Side-chain changes in an antibody Fv against a halobacterial winged helix-turn-helix DNA-binding protein

Target sequence: MRESLRTTLEELPPSAKLVYKTLEYEGSLTQGQIASQSLLPSRTVRYALSTLQDEGVVDEELYIQDARKRLYSLSTDEEPGQFETTASA

Starting Fv sequence: VH: QVQLVQSGAEVKKPGASVKVSCKASGYTFTDYALSWVRQAPGQGLEWMGWINPESGITNYAQKLQGRVTMTTDTSTSTAYMELRSLRSDDTAVYYCARGAQYDDSGFALWGRGTLVTVSS VL: DIQMTQSPSSVSASVGDRVTITCRASQGISDELAWYQQKPGKAPKLLIYAADELFSGVPSRFSGSGSGTDFTLTISSLQPEDFATYYCQQQYSAPLTFGGGTKVEIK

In silico complex, binder last:
Amino acid sequence: MRESLRTTLEELPPSAKLVYKTLEYEGSLTQGQIASQSLLPSRTVRYALSTLQDEGVVDEELYIQDARKRLYSLSTDEEPGQFETTASA
Amino acid sequence: QVQLVQSGAEVKKPGASVKVSCKASGYTFTDYALSWVRQAPGQGLEWMGWINPESGITNYAQKLQGRVTMTTDTSTSTAYMELRSLRSDDTAVYYCARGAQYDDSGFALWGRGTLVTVSS
Amino acid sequence: DIQMTQSPSSVSASVGDRVTITCRASQGISDELAWYQQKPGKAPKLLIYAADELFSGVPSRFSGSGSGTDFTLTISSLQPEDFATYYCQQQYSAPLTFGGGTKVEIK
């Protein structure tokens, strides 16, 4: 975990930390799947996701199986260096 | 000014086709599914289907399967609904509608509706 | 398909009355239910989502309740502008079916 990400996570509400950990463990989930896995109420999950999105920690995309829904995943602010094409900086 | 602006009223004969447009503005078009809902005169609301504007994937109500095609043009932020082999009971106001950012939000944004009249 | 049974089909009430509209799903839909108001010649307007969440700008006299199969929209003190037809809609699975509507008439 990057130092800036760890500091951000430490200051989050408990529900947002739980949602973060749920996504970290499971990968990509819809809001309903997060609620089921975390045992949080749907309203709490919505607020937690909004908080995580505001912090840039969670991304969303349309869920291909039901385009009314979002598929949530942890943001990759920096792709792991699968190519070392960046000039030394 | 988030809005959905629909094309004008249409009068068609049985057996013809109609294509209704819905132009989105004020938001990122590809971030939301777009649904179509119709309402026959004096009747309730009937969901017709949705389209994912990014992928083009659709889901149609089974009673309309084979007669309806929903498409989008992302370059103009416009959705289209085409209904073929029209019958008199297809006379209705046709709405486009969009949810909010929440999965269970309902349809927060509606077009004004497009009256399609099918008569001999 | 999930059937949505809405009752009553119409109600005539006075300004200030408490009005209750019910909606029943043919199978469980969790809290994934929306309520709409529609006035003649206008598009529907969202009132309540997720069974009990008041949409932005909607007056607090509107409230929703229920989960599973049985849902209620309540207008605590009917106002003249509340004359309209009200619809429920399940958001749980396609096809996203609506209730048959309830026409509220002001005496």
């Amino acid at each position: 975990m990057r130092e800036s990400l760890r500091t951000t996570l430490e200051e989050l509400p408990p529900s947002a930390k739980l949602v973060y950990k749920t996504l970290e463990y499971e990968g990509s989930l819809t809001q309903g799947q997060i609620a089921s896995q975390s045992l949080l109420p749907s309203r709490t999950v919505r607020y937690a996701l909004s908080t995580l999105q505001d912090e840039g920690v969670v991304d969303e995309e349309l869920y291909i199986q039901d385009a009314r829904k979002r598929l949530y995943s942890l943001s990759t602010d920096e792709e792991p260096g699968q190519f070392e094409t960046t000039a030394s900086a | 000014q988030v809005q959905l602006v629909q094309s004008g009223a249409e009068v068609k004969k049985p057996g013809a086709s109609v294509k209704v447009s819905c132009k989105a503005s004020g938001y990122t078009f590809t971030d939301y599914a777009l649904s179509w809902v119709r309402q026959a005169p004096g009747q309730g609301l009937e969901w017709m289907g949705w389209i994912n504007p990014e992928s083009g994937i659709t889901n149609y109500a089974q009673k309309l399967q084979g007669r309806v095609t929903m498409t989008t043009d992302t370059s103009t932020s416009t959705a289209y609904m085409e209904l073929r082999s029209l019958r008199s009971d297809d006379t209705a106001v046709y709405y486009c509608a969009r949810g909010a950012q929440y999965d269970d939000s309902g349809f927060a944004l509606w077009g004004r509706g497009t009256l399609v009249t099918v008569s001999s | 398909d999930i059937q949505m049974t809405q009752s009553p089909s119409s109600v005539s009430a006075s300004v200030g009355d408490r009005v209750t509209i019910t909606c029943r799903a043919s199978q469980g839909i969790s809290d994934e239910l929306a309520w709409y108001q529609q006035k003649p010649g206008k598009a529907p307007k969202l009132l309540i989502y997720a069974a009990d969440e008041l949409f932005s700008g909607v007056p607090s006299r509107f409230s929703g309740s229920g989960s599973g199969t049985d849902f209620t929209l309540t207008i605590s003190s009917l106002q003249p502008e509340d004359f309209a037809t009200y619809y429920c809609q399940q958001q749980y699975s396609a096809p996203l079916t609506f209730g048959g509507g309830t026409k509220v008439e002001i005496k």

The site spans target helices bearing Q31, R43 and R46, and a loop, I64 to K69, between two strands. Initially, heavy-chain W50 and light-chain Q91 and L96 meet target R68, while light-chain E53 forms salt bridges with target R43 and R46. Numbering is sequential along each chain. All structures are modelled, so every effect on binding is a prediction. Each candidate is compared with the parent sequence, the best design up to that point.

1. Heavy-chain G99Q/S105T leaves the modelled interface essentially unchanged. Neither original CDR-H3 residue has a steady target contact. Heavy-chain Q99 now rests against target R68, as does A33, while T105 remains unengaged. The added packing brings no evident benefit, and the parent sequence stays.

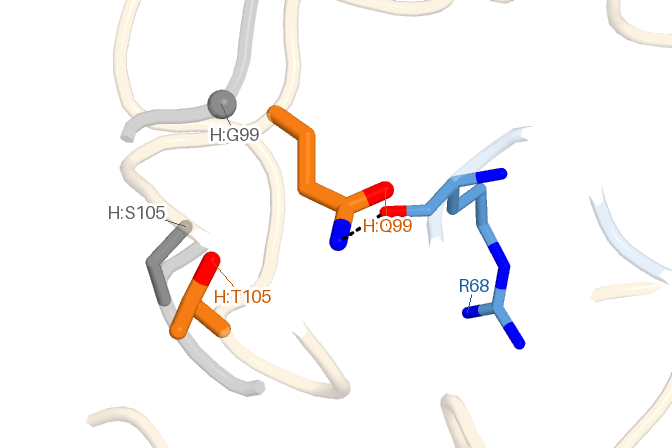
Heavy-chain G99Q/S105T near target R68, with old side chains gray, new ones orange and target residues blue. Only one of the repeated predictions is pictured each time, with dashes for its possible hydrogen bonds; only those that persist from model to model count as bonds in the text.

2. With heavy-chain A33V/G99Q/Q101E/D104L, the modelled interface improves. Heavy-chain position 33 moves its packing from target A67 to R68, which Q99 grazes, and E101 gives up faint contacts. Heavy-chain L104 lies against target R46, whereas aspartate only brushed Q31. Nonpolar side chains may suit the arginines' aliphatic stems, though no change is isolated. Heavy-chain E54 also gains a salt bridge to target R70 as D31 loses its hydrogen bond there. All four changes are carried forward.

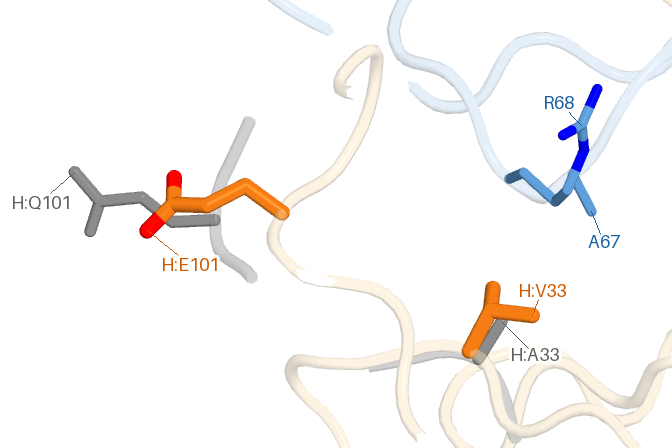
Heavy-chain A33V/Q101E near target A67 and R68, with the old binder superimposed on the new pose.

3. Heavy-chain L104E with light-chain Q91G is predicted to bind more weakly. In the parent sequence, the leucine packs against target R46 and the glutamine's backbone hydrogen-bonds to R68. The candidate has no reliable pose, so lost nonpolar packing is only a possible explanation. Neither change is kept.

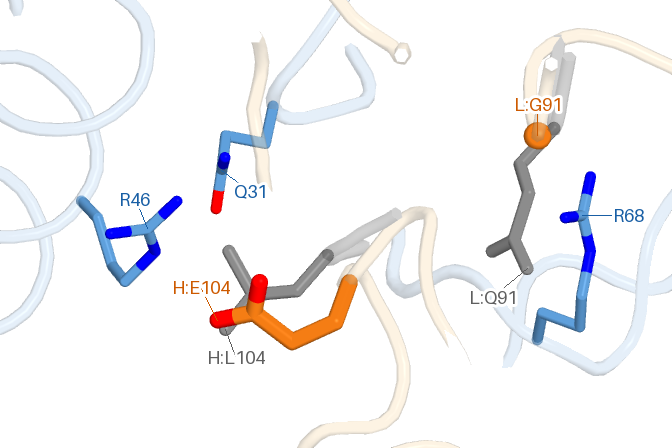
Heavy-chain L104E and light-chain Q91G with target Q31, R46 and R68.

4. On introducing heavy-chain V33W/Q99E, the modelled interface deteriorates sharply. The valine sat against target R68, with the glutamine at its margin. Tryptophan may be too large for this space, even with a complementary charge nearby, but the complex is too uncertain to tell. The parent sequence stands.

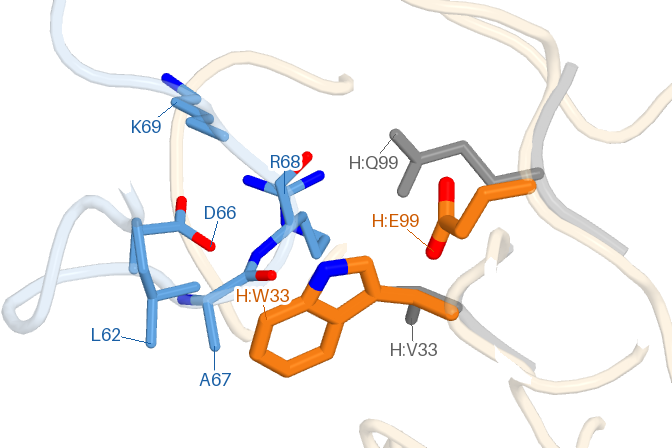
Heavy-chain V33W/Q99E superimposed on the earlier pose, with target L62 and D66 to K69.

5. Light-chain Y49L/L96F is predicted to bind much more weakly and is discarded. Framework Y49 only skimmed target R46, whereas L96 in CDR-L3 packed against R68. A rigid ring might crowd that arginine, although no dependable pose emerges and the framework change could also contribute.

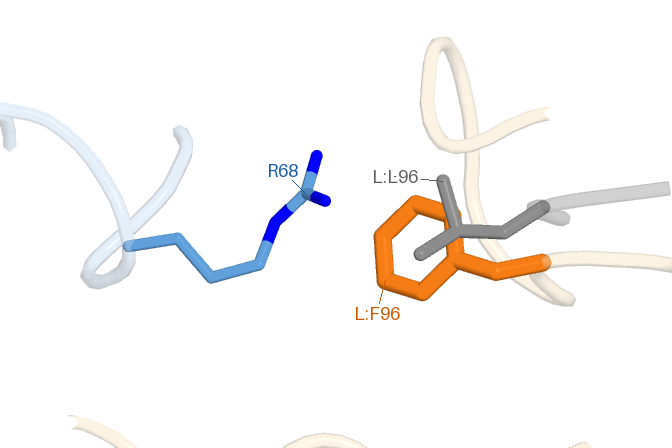
Light-chain L96F beside target R68.

6. The pairing of heavy-chain Y102S and light-chain L96I is predicted to bind more weakly. The tyrosine lay across target R68, K69 and R70, a surface serine is too small to cover. Isoleucine alters the shape that the leucine presented to R68. Either could matter, but the new contacts are unresolved, and both changes are dropped.

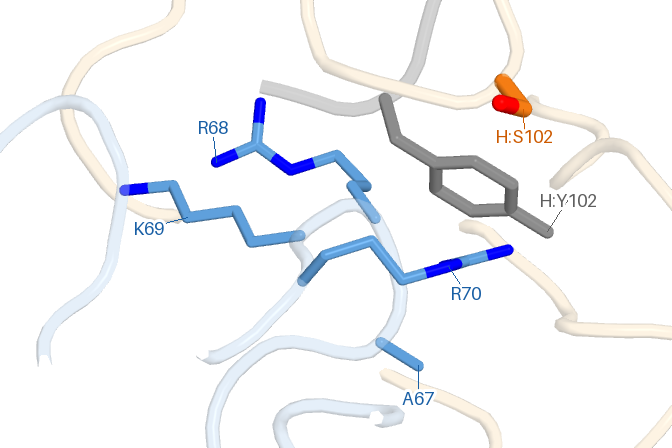
Heavy-chain Y102S with target A67 to R70.

7. With heavy-chain Y102W/L104F and light-chain D31L/S93T, the modelled interface deteriorates. The heavy-chain changes enlarge residues that packed on target R68 to R70 and on R46. Light-chain D31 loses the carboxylate available for its hydrogen bond to target S42, while S93 had scarcely reached R68. Without a credible pose, crowding and lost polarity cannot be separated. The parent sequence remains.

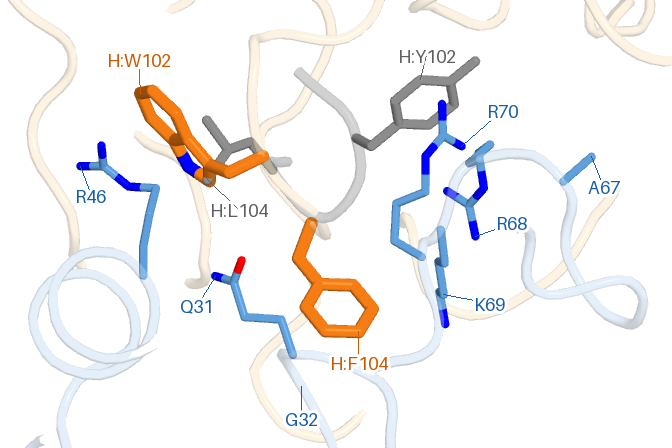
Heavy-chain Y102W/L104F with target Q31, G32, R46 and A67 to R70.

8. Light-chain Q91T/A94T is predicted to bind more weakly and is set aside. Q91 bonded to target R68 through its backbone, and A94 had no persistent contact. Threonine branches close to the backbone and might distort CDR-L3, though the candidate's placement is too uncertain to confirm this.

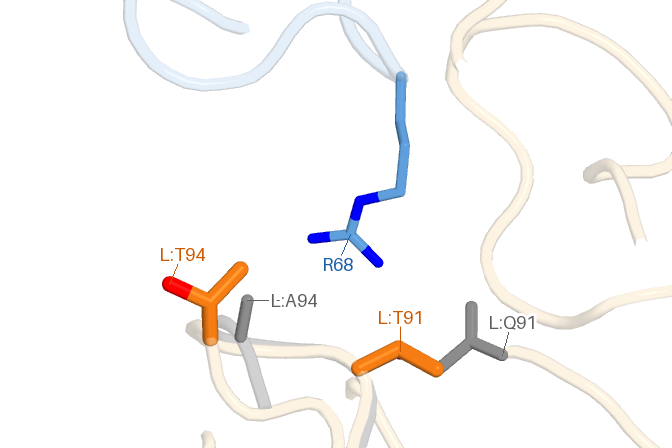
Light-chain Q91T/A94T near target R68.

9. For light-chain E53Y/Q91D, the modelled interface deteriorates markedly. Tyrosine cannot reproduce the glutamate's salt bridges to target R43 and R46, and aspartate adds charge where the backbone was binding R68. No trustworthy pose is available to apportion the loss, and neither change is adopted.

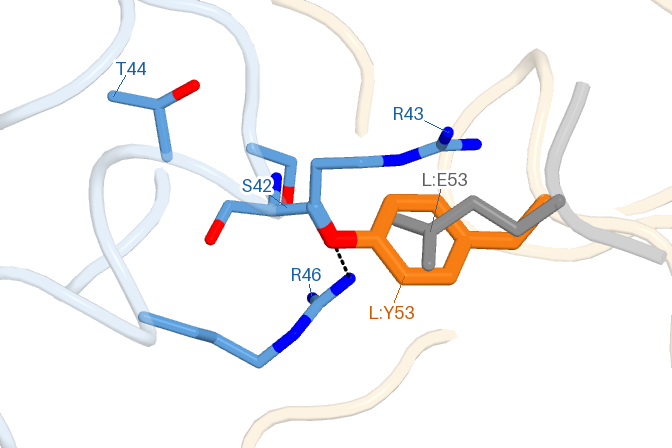
Light-chain E53Y with target S42, R43, T44 and R46.

10. Heavy-chain S55G with light-chain D52V is predicted to bind about as tightly as the parent sequence, which is retained. A slight contact between the serine and target L62 disappears, as does the aspartate's salt bridge to R43. That bridge seems dispensable, perhaps because light-chain E53 can also pair with R43.

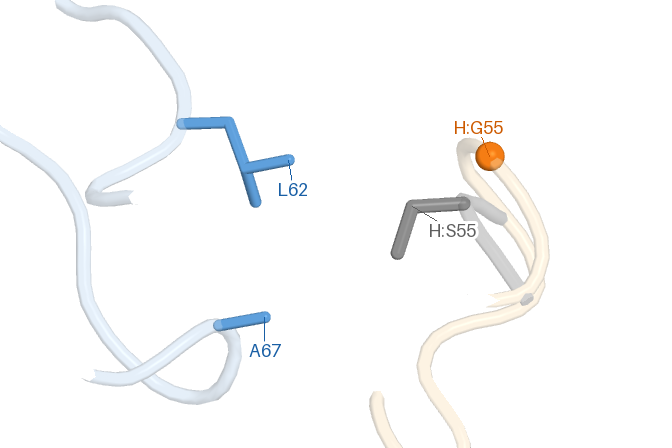
Heavy-chain S55G near target L62 and A67.

11. Heavy-chain W50Q with light-chain Q91G is predicted to bind more tightly and becomes the parent sequence. The tryptophan packed on target A67 and R68; glutamine keeps the R68 contact and adds a hydrogen bond to D66. Light-chain G91 preserves the backbone bond to R68, which needs no side chain. The pose shifts, bringing heavy-chain S55 and I57 onto target L62, and I57 onto I64, while Y102 loses its packing on R68 to R70. Q91G also appeared in candidate 3, so its effect may depend on the accompanying change.

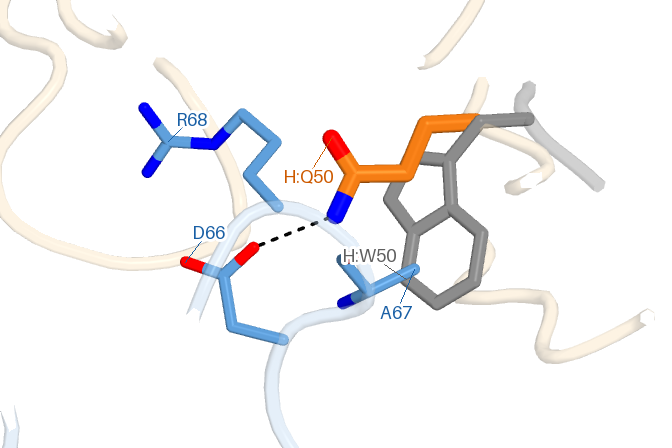
Heavy-chain W50Q with target D66, A67 and R68.

12. Combining heavy-chain N52G/Y102L with light-chain Y92F/L96F, the candidate is predicted to bind far more weakly and is not kept. Glycine removes the amide that bonded to the backbone of target A67. Heavy-chain Y102 and light-chain Y92 used their own backbones to bond to target R46 and K69, so those bonds need not vanish. Light-chain L96F again puts a ring beside target R68, but with no settled pose it remains only a suspect.

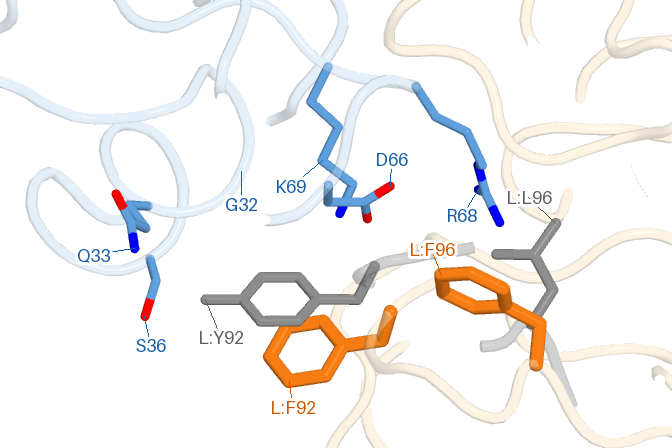
Light-chain Y92F/L96F with target G32, Q33, S36, D66, R68 and K69.

13. With heavy-chain Q50W/L104D, the modelled interface deteriorates severely, and the parent sequence holds. Both changes restore starting residues. Tryptophan displaces the amide bonded to target D66, and aspartate replaces a leucine whose backbone bonded to R68. The pose is indeterminate, but the result is consistent with a preference for glutamine, leucine or both.

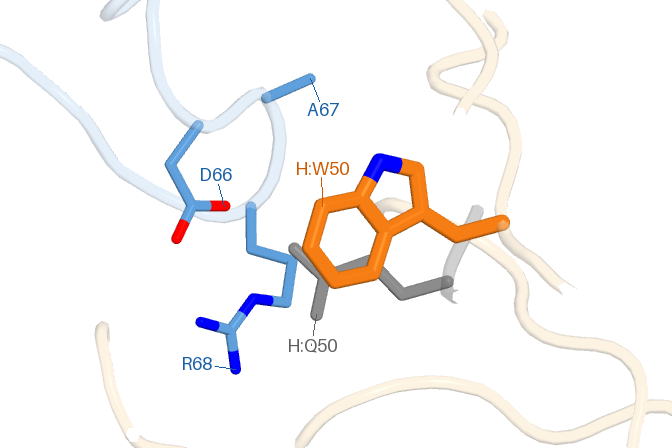
Heavy-chain Q50W with target D66, A67 and R68.

14. Heavy-chain S55L with light-chain D31M is predicted to bind much more weakly and is dropped. The aspartate packed on target P41 and S42 and hydrogen-bonded to the S42 backbone and side chain; methionine merely brushes both residues. The leucine, despite its size, contacts target L62 less than serine did. Heavy-chain I57 also leaves target L62 and I64. These losses plausibly outweigh the contacts that heavy-chain D103 gains with target Q31 and Y72.

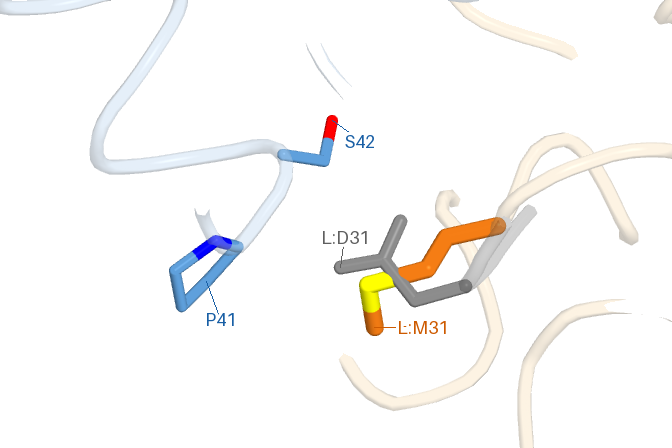
Light-chain D31M with target P41 and S42.

15. Following heavy-chain A100L/F107L, the modelled interface improves, and both changes are kept. Neither position steadily contacts the target before or after, so direct contacts do not explain the gain. CDR-H3 may settle differently: heavy-chain Q99, Y102 and D103 gain packing on target R68, R70 and Q31, respectively, while N52 and L104 lose hydrogen bonds.

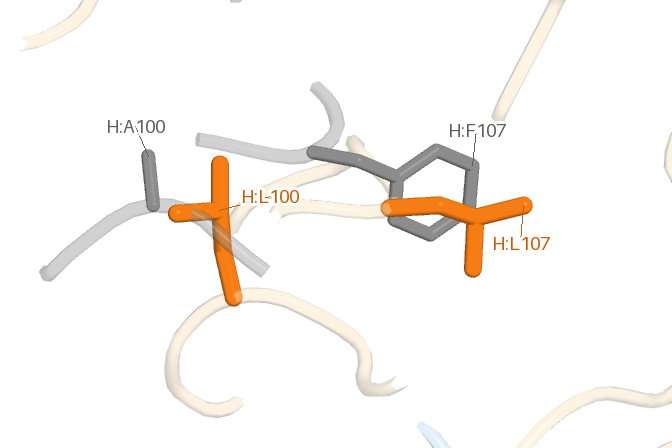
Heavy-chain A100L/F107L, with no target residue near enough to draw.

Candidate 15 is the best design, carrying heavy-chain A33V/W50Q/G99Q/A100L/Q101E/D104L/F107L and light-chain Q91G. It is predicted to bind much more tightly than the starting Fv, with moderate confidence in the modelled interface.

Final Fv sequence: VH: QVQLVQSGAEVKKPGASVKVSCKASGYTFTDYVLSWVRQAPGQGLEWMGQINPESGITNYAQKLQGRVTMTTDTSTSTAYMELRSLRSDDTAVYYCARQLEYDLSGLALWGRGTLVTVSS VL: DIQMTQSPSSVSASVGDRVTITCRASQGISDELAWYQQKPGKAPKLLIYAADELFSGVPSRFSGSGSGTDFTLTISSLQPEDFATYYCQQGYSAPLTFGGGTKVEIK

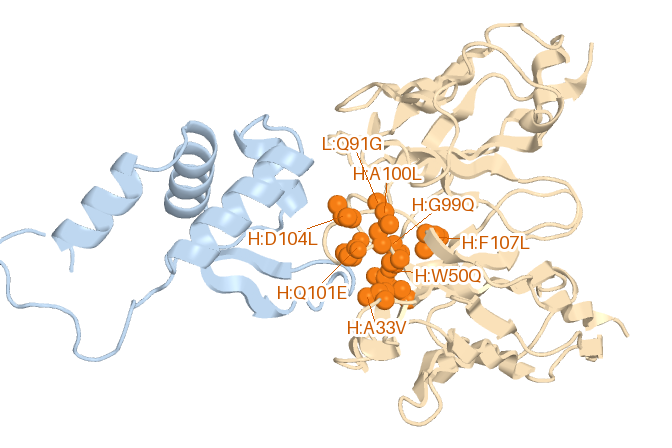
The final complex, with the target pale blue, the binder pale orange and side chains differing from the start as orange spheres.

The predictions favor enclosing target R68 with moderately sized side chains, namely heavy-chain V33, Q50 and Q99 and light-chain L96, while the light-chain G91 backbone supplies a hydrogen bond. Along the same target loop, heavy-chain amides Q50 and N59 bond to D66 and the backbone, and nonpolar I57 covers L62, I64 and A67. Heavy-chain Y102 rests on target R70, D103 bonds to Y72 and the loop backbone, and L104 packs against R46. Light-chain carboxylates suit the polar and basic surface: D31 at target S42, E32 at K69 and E53 at R43.

The predictions disfavor aromatic residues at heavy-chain 33 or light-chain 96, acidic residues at heavy-chain 104, and removal of the light-chain D31 or E53 carboxylates. Each was tested only alongside other changes, so these preferences are inferences.